# Fitting a nanobody to a SixA family protein

The surface this nanobody covers is a helix and a neighboring stretch of loop and strand on a SixA phosphatase family protein from Parolsenella catena. It mixes small and hydrophobic side chains with charges of both signs.

Target: MARTLILVRHGKAQKPQLGLADADRALVPGAAEALAATYRTAFALLRGMESAELWVSPALRARQTAAQVSRALVGNGVKIGADRELPCLLEQDVDAFHKLIEQSAEDTCIVAVGHIPFMEDELVDLTG

Starting nanobody: EVQLVESGGGLVQAGGSLRLSCVASGITISNNPLAWYRQPPGNERDWVATIIDGSLHYADSVKGRFTVSRDNAKNTLYLQMNSLEPEDTATYYCWDFEYIIWGQGTLVTVSS

The two are predicted to dock like this:
């Protein structure tokens, strides 16, 4: 069996502002509700899987997005096997991320919630 | 004013038990997805357990030793911690997925 890796960019968030730490930028009003609606359908593809691991950037916007991923997984009958806060997703440390993937079980389903450009760079690395 | 207040932390010997409480005010937590996290000294915050839509989910490191439960009448989330180990030493936080808020945390120290 192969690992399943799903890369999720955090939802629409507050723009950078003076006096607001980057890690504290939150999703804009209404974004969580829109994600909930989208994710219910999108994560139906994982029905039949026993569990999935959440790998989440420590940024608030990623945690808020991952909350909606969690609801969608459970709503589709998928248990949460882990909920890991991973600084490498915020720090854009591709090597650390790849090492963690290699250490995971071969049949693990991973839903990683992170940021651009990291998520776009990972797609290029993994596909080609 | 919406708040989550953790309590019940303290010093306990290895092998002991402790029950943490997270009391919500300004919101009703019935049916909300809720979680416990912990932050060991000098380390990142680790996931402990989640209660969501009647399902209970635990980190492997605590499975079989910790139990999450909810008392809707008291608007309170609990974490029962048994067979405590020094590695369980951390500040424990509860988190409400619907309101996206953290509590102030409660410190648990497990001495060998």
């Amino acid at each position: 069996m192969a690992r399943t890796l799903i890369l999720v960019r955090h939802g629409k968030a507050q723009k950078p502002q003076l006096g607001l730490a980057d890690a504290d930028r939150a999703l804009v009003p209404g974004a969580a509700e829109a994600l909930a609606a989208t994710y219910r359908t999108a994560f139906a593809l994982l029905r039949g899987m026993e569990s999935a691991e959440l790998w989440v950037s420590p940024a608030l916007r990623a945690r808020q997005t991952a909350a909606q991923v969690s609801r969608a997984l459970v709503g589709n009958g998928v248990k949460i096997g882990a909920d890991r806060e991973l600084p490498c997703l915020l720090e854009q440390d591709v090597d650390a991320f790849h090492k963690l993937i290699e250490q995971s079980a071969e049949d693990t389903c991973i839903v990683a919630v992170g940021h651009i450009p990291f998520m776009e760079d990972e797609l290029v690395d993994l596909t080609g | 004013e919406v708040q989550l207040v953790e309590s019940g932390g303290g010093l306990v010997q290895a092998g002991g038990s402790l029950r943490l409480s997270c009391v919500a005010s300004g919101i009703t937590i019935s049916n909300n997805p809720l979680a416990w996290y912990r932050q060991p000294p000098g380390n990142e915050r680790d996931w402990v357990a989640t209660i969501i839509d009647g399902s209970l989910h635990y980190a492997d490191s605590v499975k079989g030793r910790f139990t999450v439960s909810r008392d809707n009448a008291k608007n309170t989330l609990y974490l029962q911690m048994n067979s405590l180990e020094p590695e369980d030493t951390a500040t424990y936080y509860c988190w409400d997925f619907e309101y996206i808020i953290w509590g102030q945390g409660t410190l648990v120290t497990v001495s060998s």

All structures and binding changes here are computed by a model, and none is measured. Numbering runs sequentially along each chain, without an antibody scheme. Mutations are always in the nanobody, and each variant is compared with the template, the leading design at that point.

## N32A/H57Y

N32A/H57Y has lower predicted affinity. In the template, N32 in CDR1 has no stable contact, while H57 in CDR2 lies against target K79 and I80 and hydrogen-bonds to the I80 backbone. The variant cannot be placed reliably, so the cause is unclear.

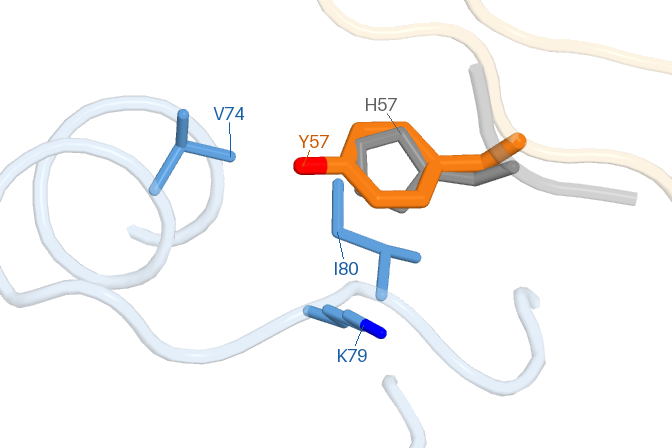
H57Y near target V74, K79 and I80, with the old side chain gray, the new one orange and target residues blue. Each close-up shows one of several predicted models, with close polar atoms joined by dashes; the discussion ignores those that don't recur across predictions.

## F97R/I100V

F97R/I100V is predicted to bind much more tightly and becomes the template. In CDR3, F97 touched only target A67, whereas arginine lies along A66 and A67 and forms a salt bridge with D83. V100 keeps target L60 and Q64 and adds R63. The new charge pair is a plausible cause, though valine may contribute.

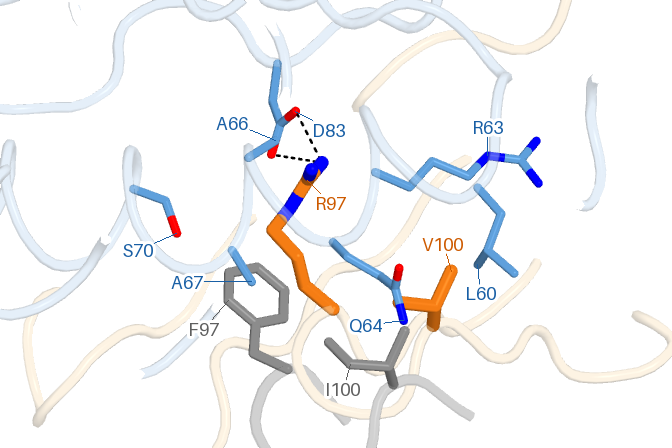
F97R/I100V with target L60, R63, Q64, A66, A67 and D83.

## P33R/W95E/R97W

The predicted effect of P33R/W95E/R97W is strongly negative, and no dependable pose emerges. P33 rested against target R71 and W95 against R63. Arginine at 33 could repel R71, and tryptophan at 97 cannot form the salt bridge to target D83.

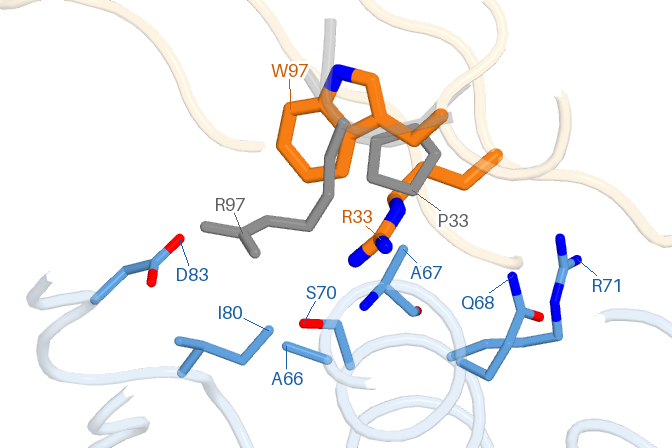
R97W and P33R with target A67, R71 and D83.

## P33F/H57Y/Y99K

Predicted affinity is higher for P33F/H57Y/Y99K, which is the new template. F33 extends proline's contact with target R71 to A67 and S70. Y57 gives up the backbone hydrogen bond but reaches target V74 as well as K79 and I80. Position 99 has no lasting contact before or after.

Nearby, nanobody D53 gains a salt bridge to R71, R97 a hydrogen bond to the R63 backbone, and E98 one to Q68. N31 loses its backbone bond to R71, and I52 leaves S70. The larger rings probably cover the surface better, but neither is tested alone.

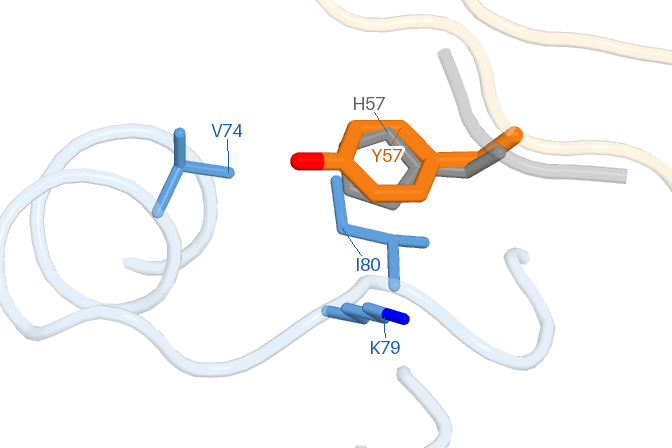
H57Y beside target V74, K79 and I80.

## N31L/Y57L

N31L/Y57L is predicted to destabilize the complex greatly, and its placement is uncertain. N31 only grazed target R71, so the likelier cost is at 57, where leucine may not span V74, K79 and I80 as the ring did.

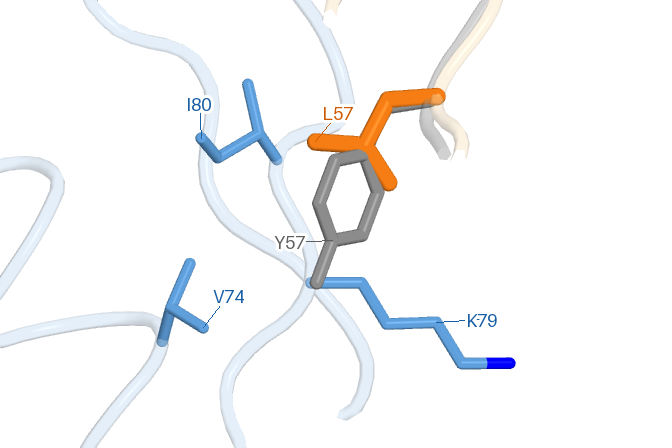
Y57L laid onto the template's pose, near target V74, K79 and I80.

## R97H/E98S

With R97H/E98S, predicted affinity is far lower. H97 just brushes target A67, losing arginine's bonds to D83 and the R63 backbone. S98 has no persistent contact, whereas glutamate paired with target R71 and hydrogen-bonded to Q68. These shorter, largely neutral side chains seem unable to replace the charge pairs.

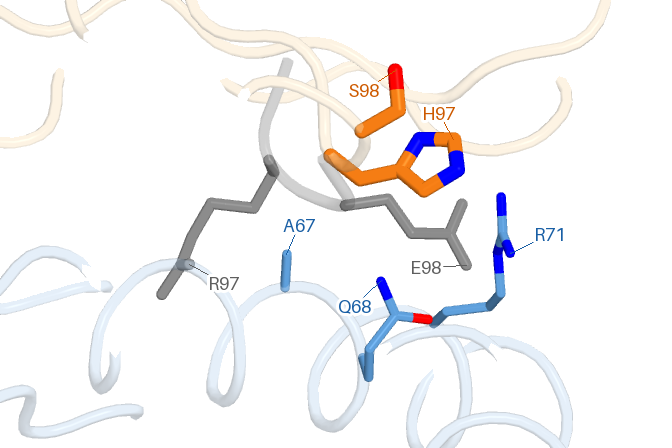
R97H/E98S near target A67, Q68 and R71, with the old binder laid onto the new pose.

## N32A/V100I

N32A/V100I is predicted to stabilize the complex and takes over as the template. Position 32 still only skims target R71, and the restored isoleucine meets L60 and R63 as valine did. Nanobody W95 loses touch with R63. These contacts do not explain the gain.

N32A and H57Y, unfavorable as a pair in the starting design, are now both carried forward, suggesting that their effects depend on the surrounding residues.

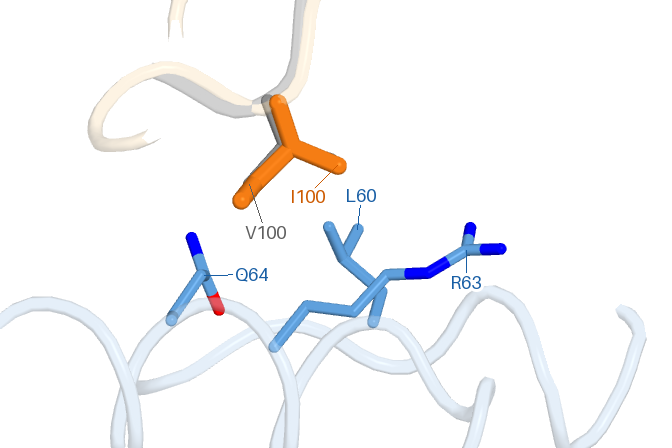
V100I against target L60, R63 and Q64.

## F33D/I100M

F33D/I100M is predicted to bind far more weakly. D33 forms a salt bridge with target R71 but no longer covers A67 and S70, while M100 adds Q64 to L60 and R63. Nanobody R97 trades its bond to the R63 backbone for one to S70, and E98 leaves A67 and Q68. An extra charge pair apparently cannot make up for these losses.

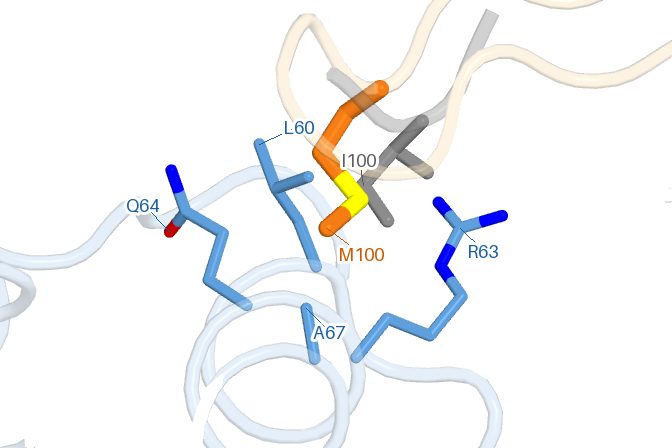
I100M with target L60, R63, Q64 and A67.

## F33G/I100Q

For F33G/I100Q, the predicted effect is sharply negative. Glycine retains only a faint contact with target R71, although Q100 keeps L60 and R63 and adds a hydrogen bond to R63. Nanobody R97 and E98 again lose their hydrogen bonds to R63 and Q68, which hints that the ring at 33 supports CDR3.

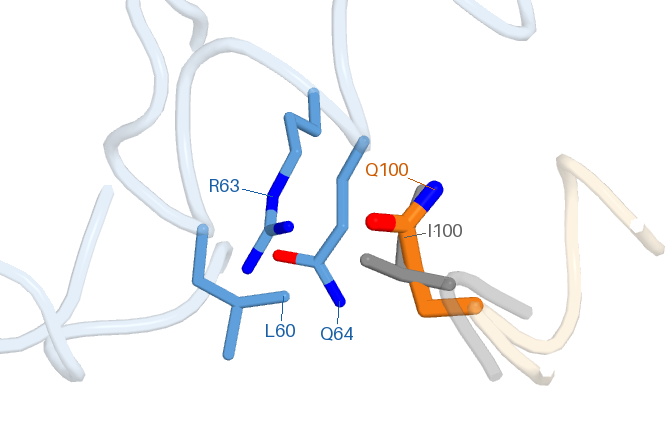
I100Q beside target L60, R63 and Q64.

## N31I/A32V/D53F

Predicted affinity is much lower for N31I/A32V/D53F, with no trustworthy pose. Positions 31 and 32 were marginal contacts, but D53 paired with target R71. Phenylalanine removes that charge, and the added bulk may crowd the arginine.

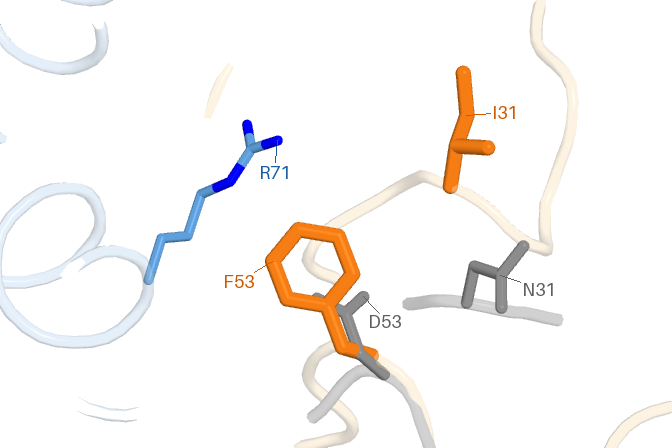
D53F and N31I around target R71.

## I52L/Y57L

I52L/Y57L is predicted to destabilize the complex severely, and the model cannot settle on a placement. I52 sat against target R71 and V74, with Y57 also touching V74. Leucine preserves hydrophobicity, so shape may matter here, though the other variant with Y57L did poorly without changing 52.

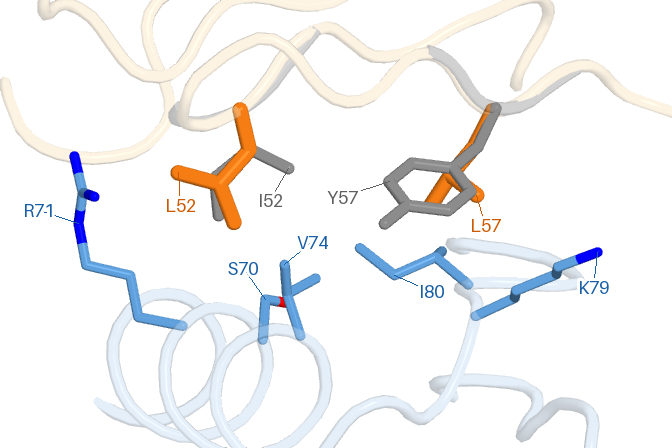
I52L/Y57L laid onto the template's pose, near target R71, V74, K79 and I80.

## R97Q/E98A

The R97Q/E98A variant is predicted to bind much more weakly. Q97 hardly reaches target A67, and A98 has no regular partner, so both CDR3 salt bridges disappear. The nanobody shifts, also losing D53's bridge to target R71, Y37's bond to the D83 backbone and W47's contact with G81. The two charges probably help fix its position.

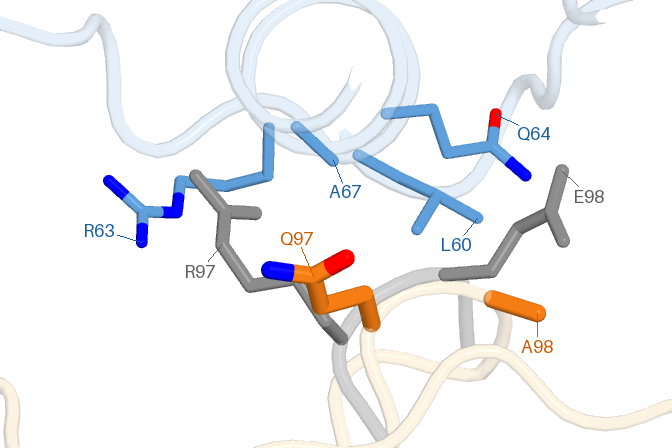
R97Q/E98A near target L60, R63, Q64 and A67, with the old binder laid onto the new pose.

## Y57D/E98Q

Y57D/E98Q has a large negative predicted effect and yields no reliable complex. Aspartate might attract target K79, but offers little to hydrophobic V74 and I80, which tyrosine covered. Glutamine keeps roughly the shape of E98 without the charge that paired with target R71.

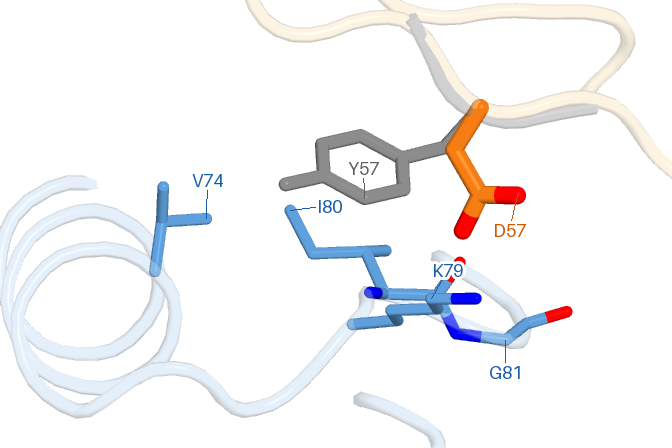
Y57D laid onto the template's pose, near target V74, K79, I80 and G81.

## F33A/I52Q

For F33A/I52Q, predicted affinity is far lower and the pose is unresolved. F33 and I52 together covered target A67, S70, R71 and V74. Shrinking one and making the other polar likely leaves this part of the helix poorly buried.

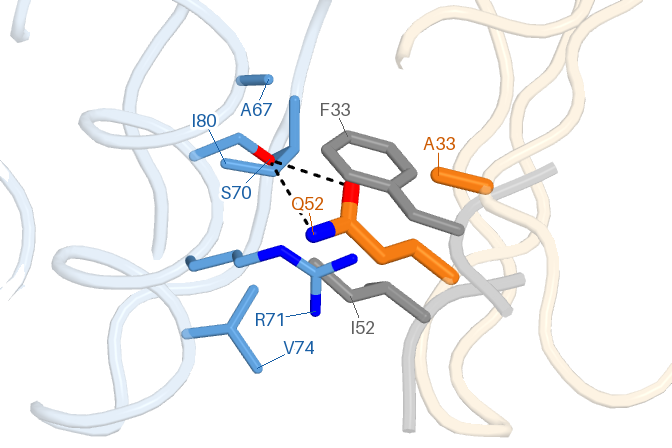
I52Q and F33A with target A67, S70, R71 and V74.

## F33P/I52V

F33P/I52V is predicted to weaken binding greatly. Proline touches only target R71, while V52 keeps R71 and V74 and adds S70. Nanobody N31 and T50 gain hydrogen bonds to R71 and D83, but R97 loses its bond to the R63 backbone and W47 leaves I80. The pattern again suggests that 33 benefits from a large ring.

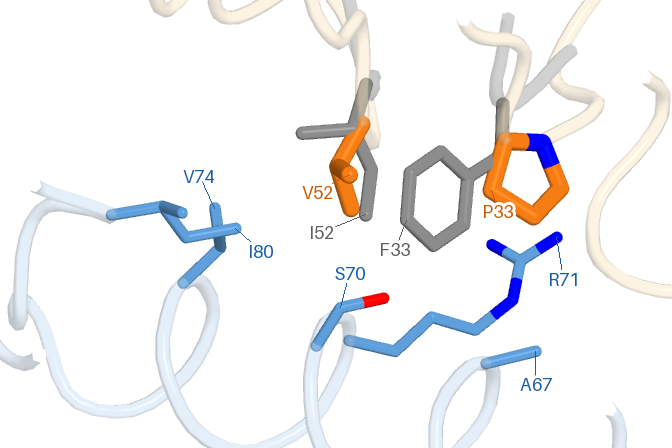
I52V and F33P with target A67, S70, R71 and V74.

## I52T/Y57H

I52T/Y57H is predicted to destabilize the complex substantially. T52 leaves target R71 and V74 for I80, and H57 touches K79, I80 and G81, so neither covers V74. Nanobody F33 also loses A67. New bonds from T50 to the target's G81 backbone and from R97 to E85 seem not to repay the lost hydrophobic contact.

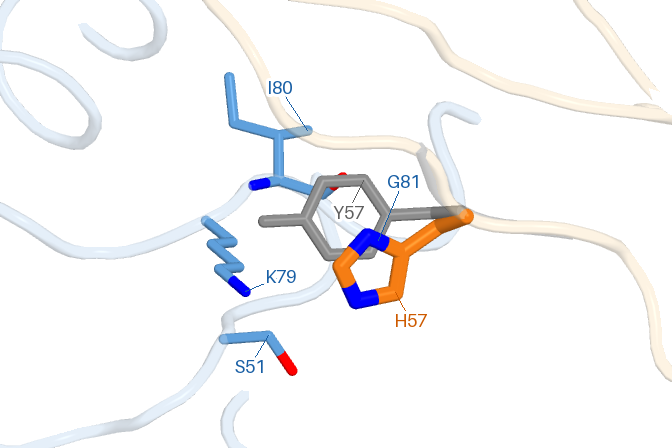
Y57H near target K79, I80 and G81, with the old binder laid onto the new pose.

## D53W/I100Y

Predicted affinity is much lower with D53W/I100Y, and no credible pose is found. Tryptophan removes the salt bridge to target R71, and tyrosine may be too bulky where isoleucine met L60 and R63.

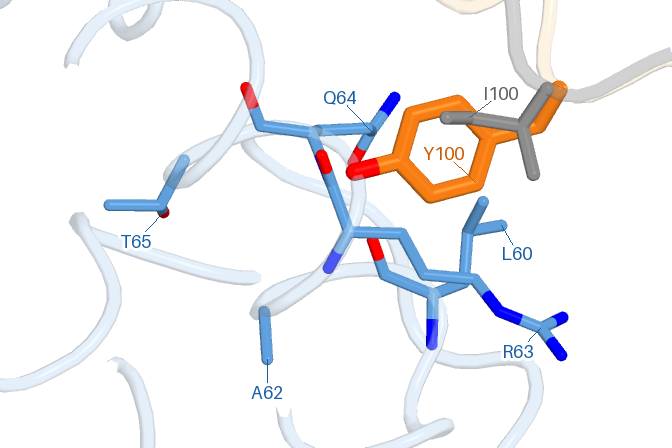
I100Y laid onto the template's pose, near target L60, R63 and Q64.

## The resulting design

The best design carries N32A/P33F/H57Y/F97R/Y99K, with isoleucine back at 100. It is predicted to bind far more tightly than the start, through a confidently modelled interface.

Final nanobody: EVQLVESGGGLVQAGGSLRLSCVASGITISNAFLAWYRQPPGNERDWVATIIDGSLYYADSVKGRFTVSRDNAKNTLYLQMNSLEPEDTATYYCWDREKIIWGQGTLVTVSS

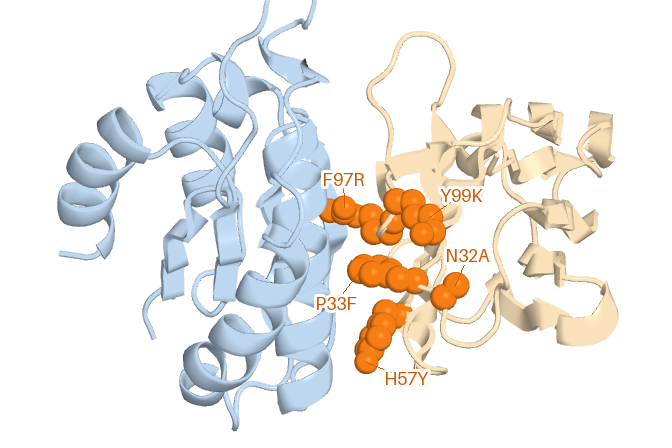
The whole final complex, with the target pale blue, the nanobody pale orange and side chains that differ from the start as orange spheres.

## What this target wants

The predictions favor complementary charges: arginine at nanobody 97 for target D83, and acids at 53 and 98 for target R71. Around these they favor hydrophobic cover, with phenylalanine at 33 over A67, S70 and R71, isoleucine at 52 against R71 and V74, tyrosine at 57 across V74, K79 and I80, and a branched aliphatic residue at 100 beside L60 and R63.

The framework contributes too, though these residues were never varied: Y37 hydrogen-bonds to target D83, W47 covers I80 through D83, and R45 pairs with E85 despite lying near the like-charged R63.

The predictions argue against removing the charges at 53, 97 and 98, shrinking the rings at 33 and 57, or making 52 polar, even when new polar bonds appear in exchange. Since every variant combined mutations, these preferences for single positions remain inferences.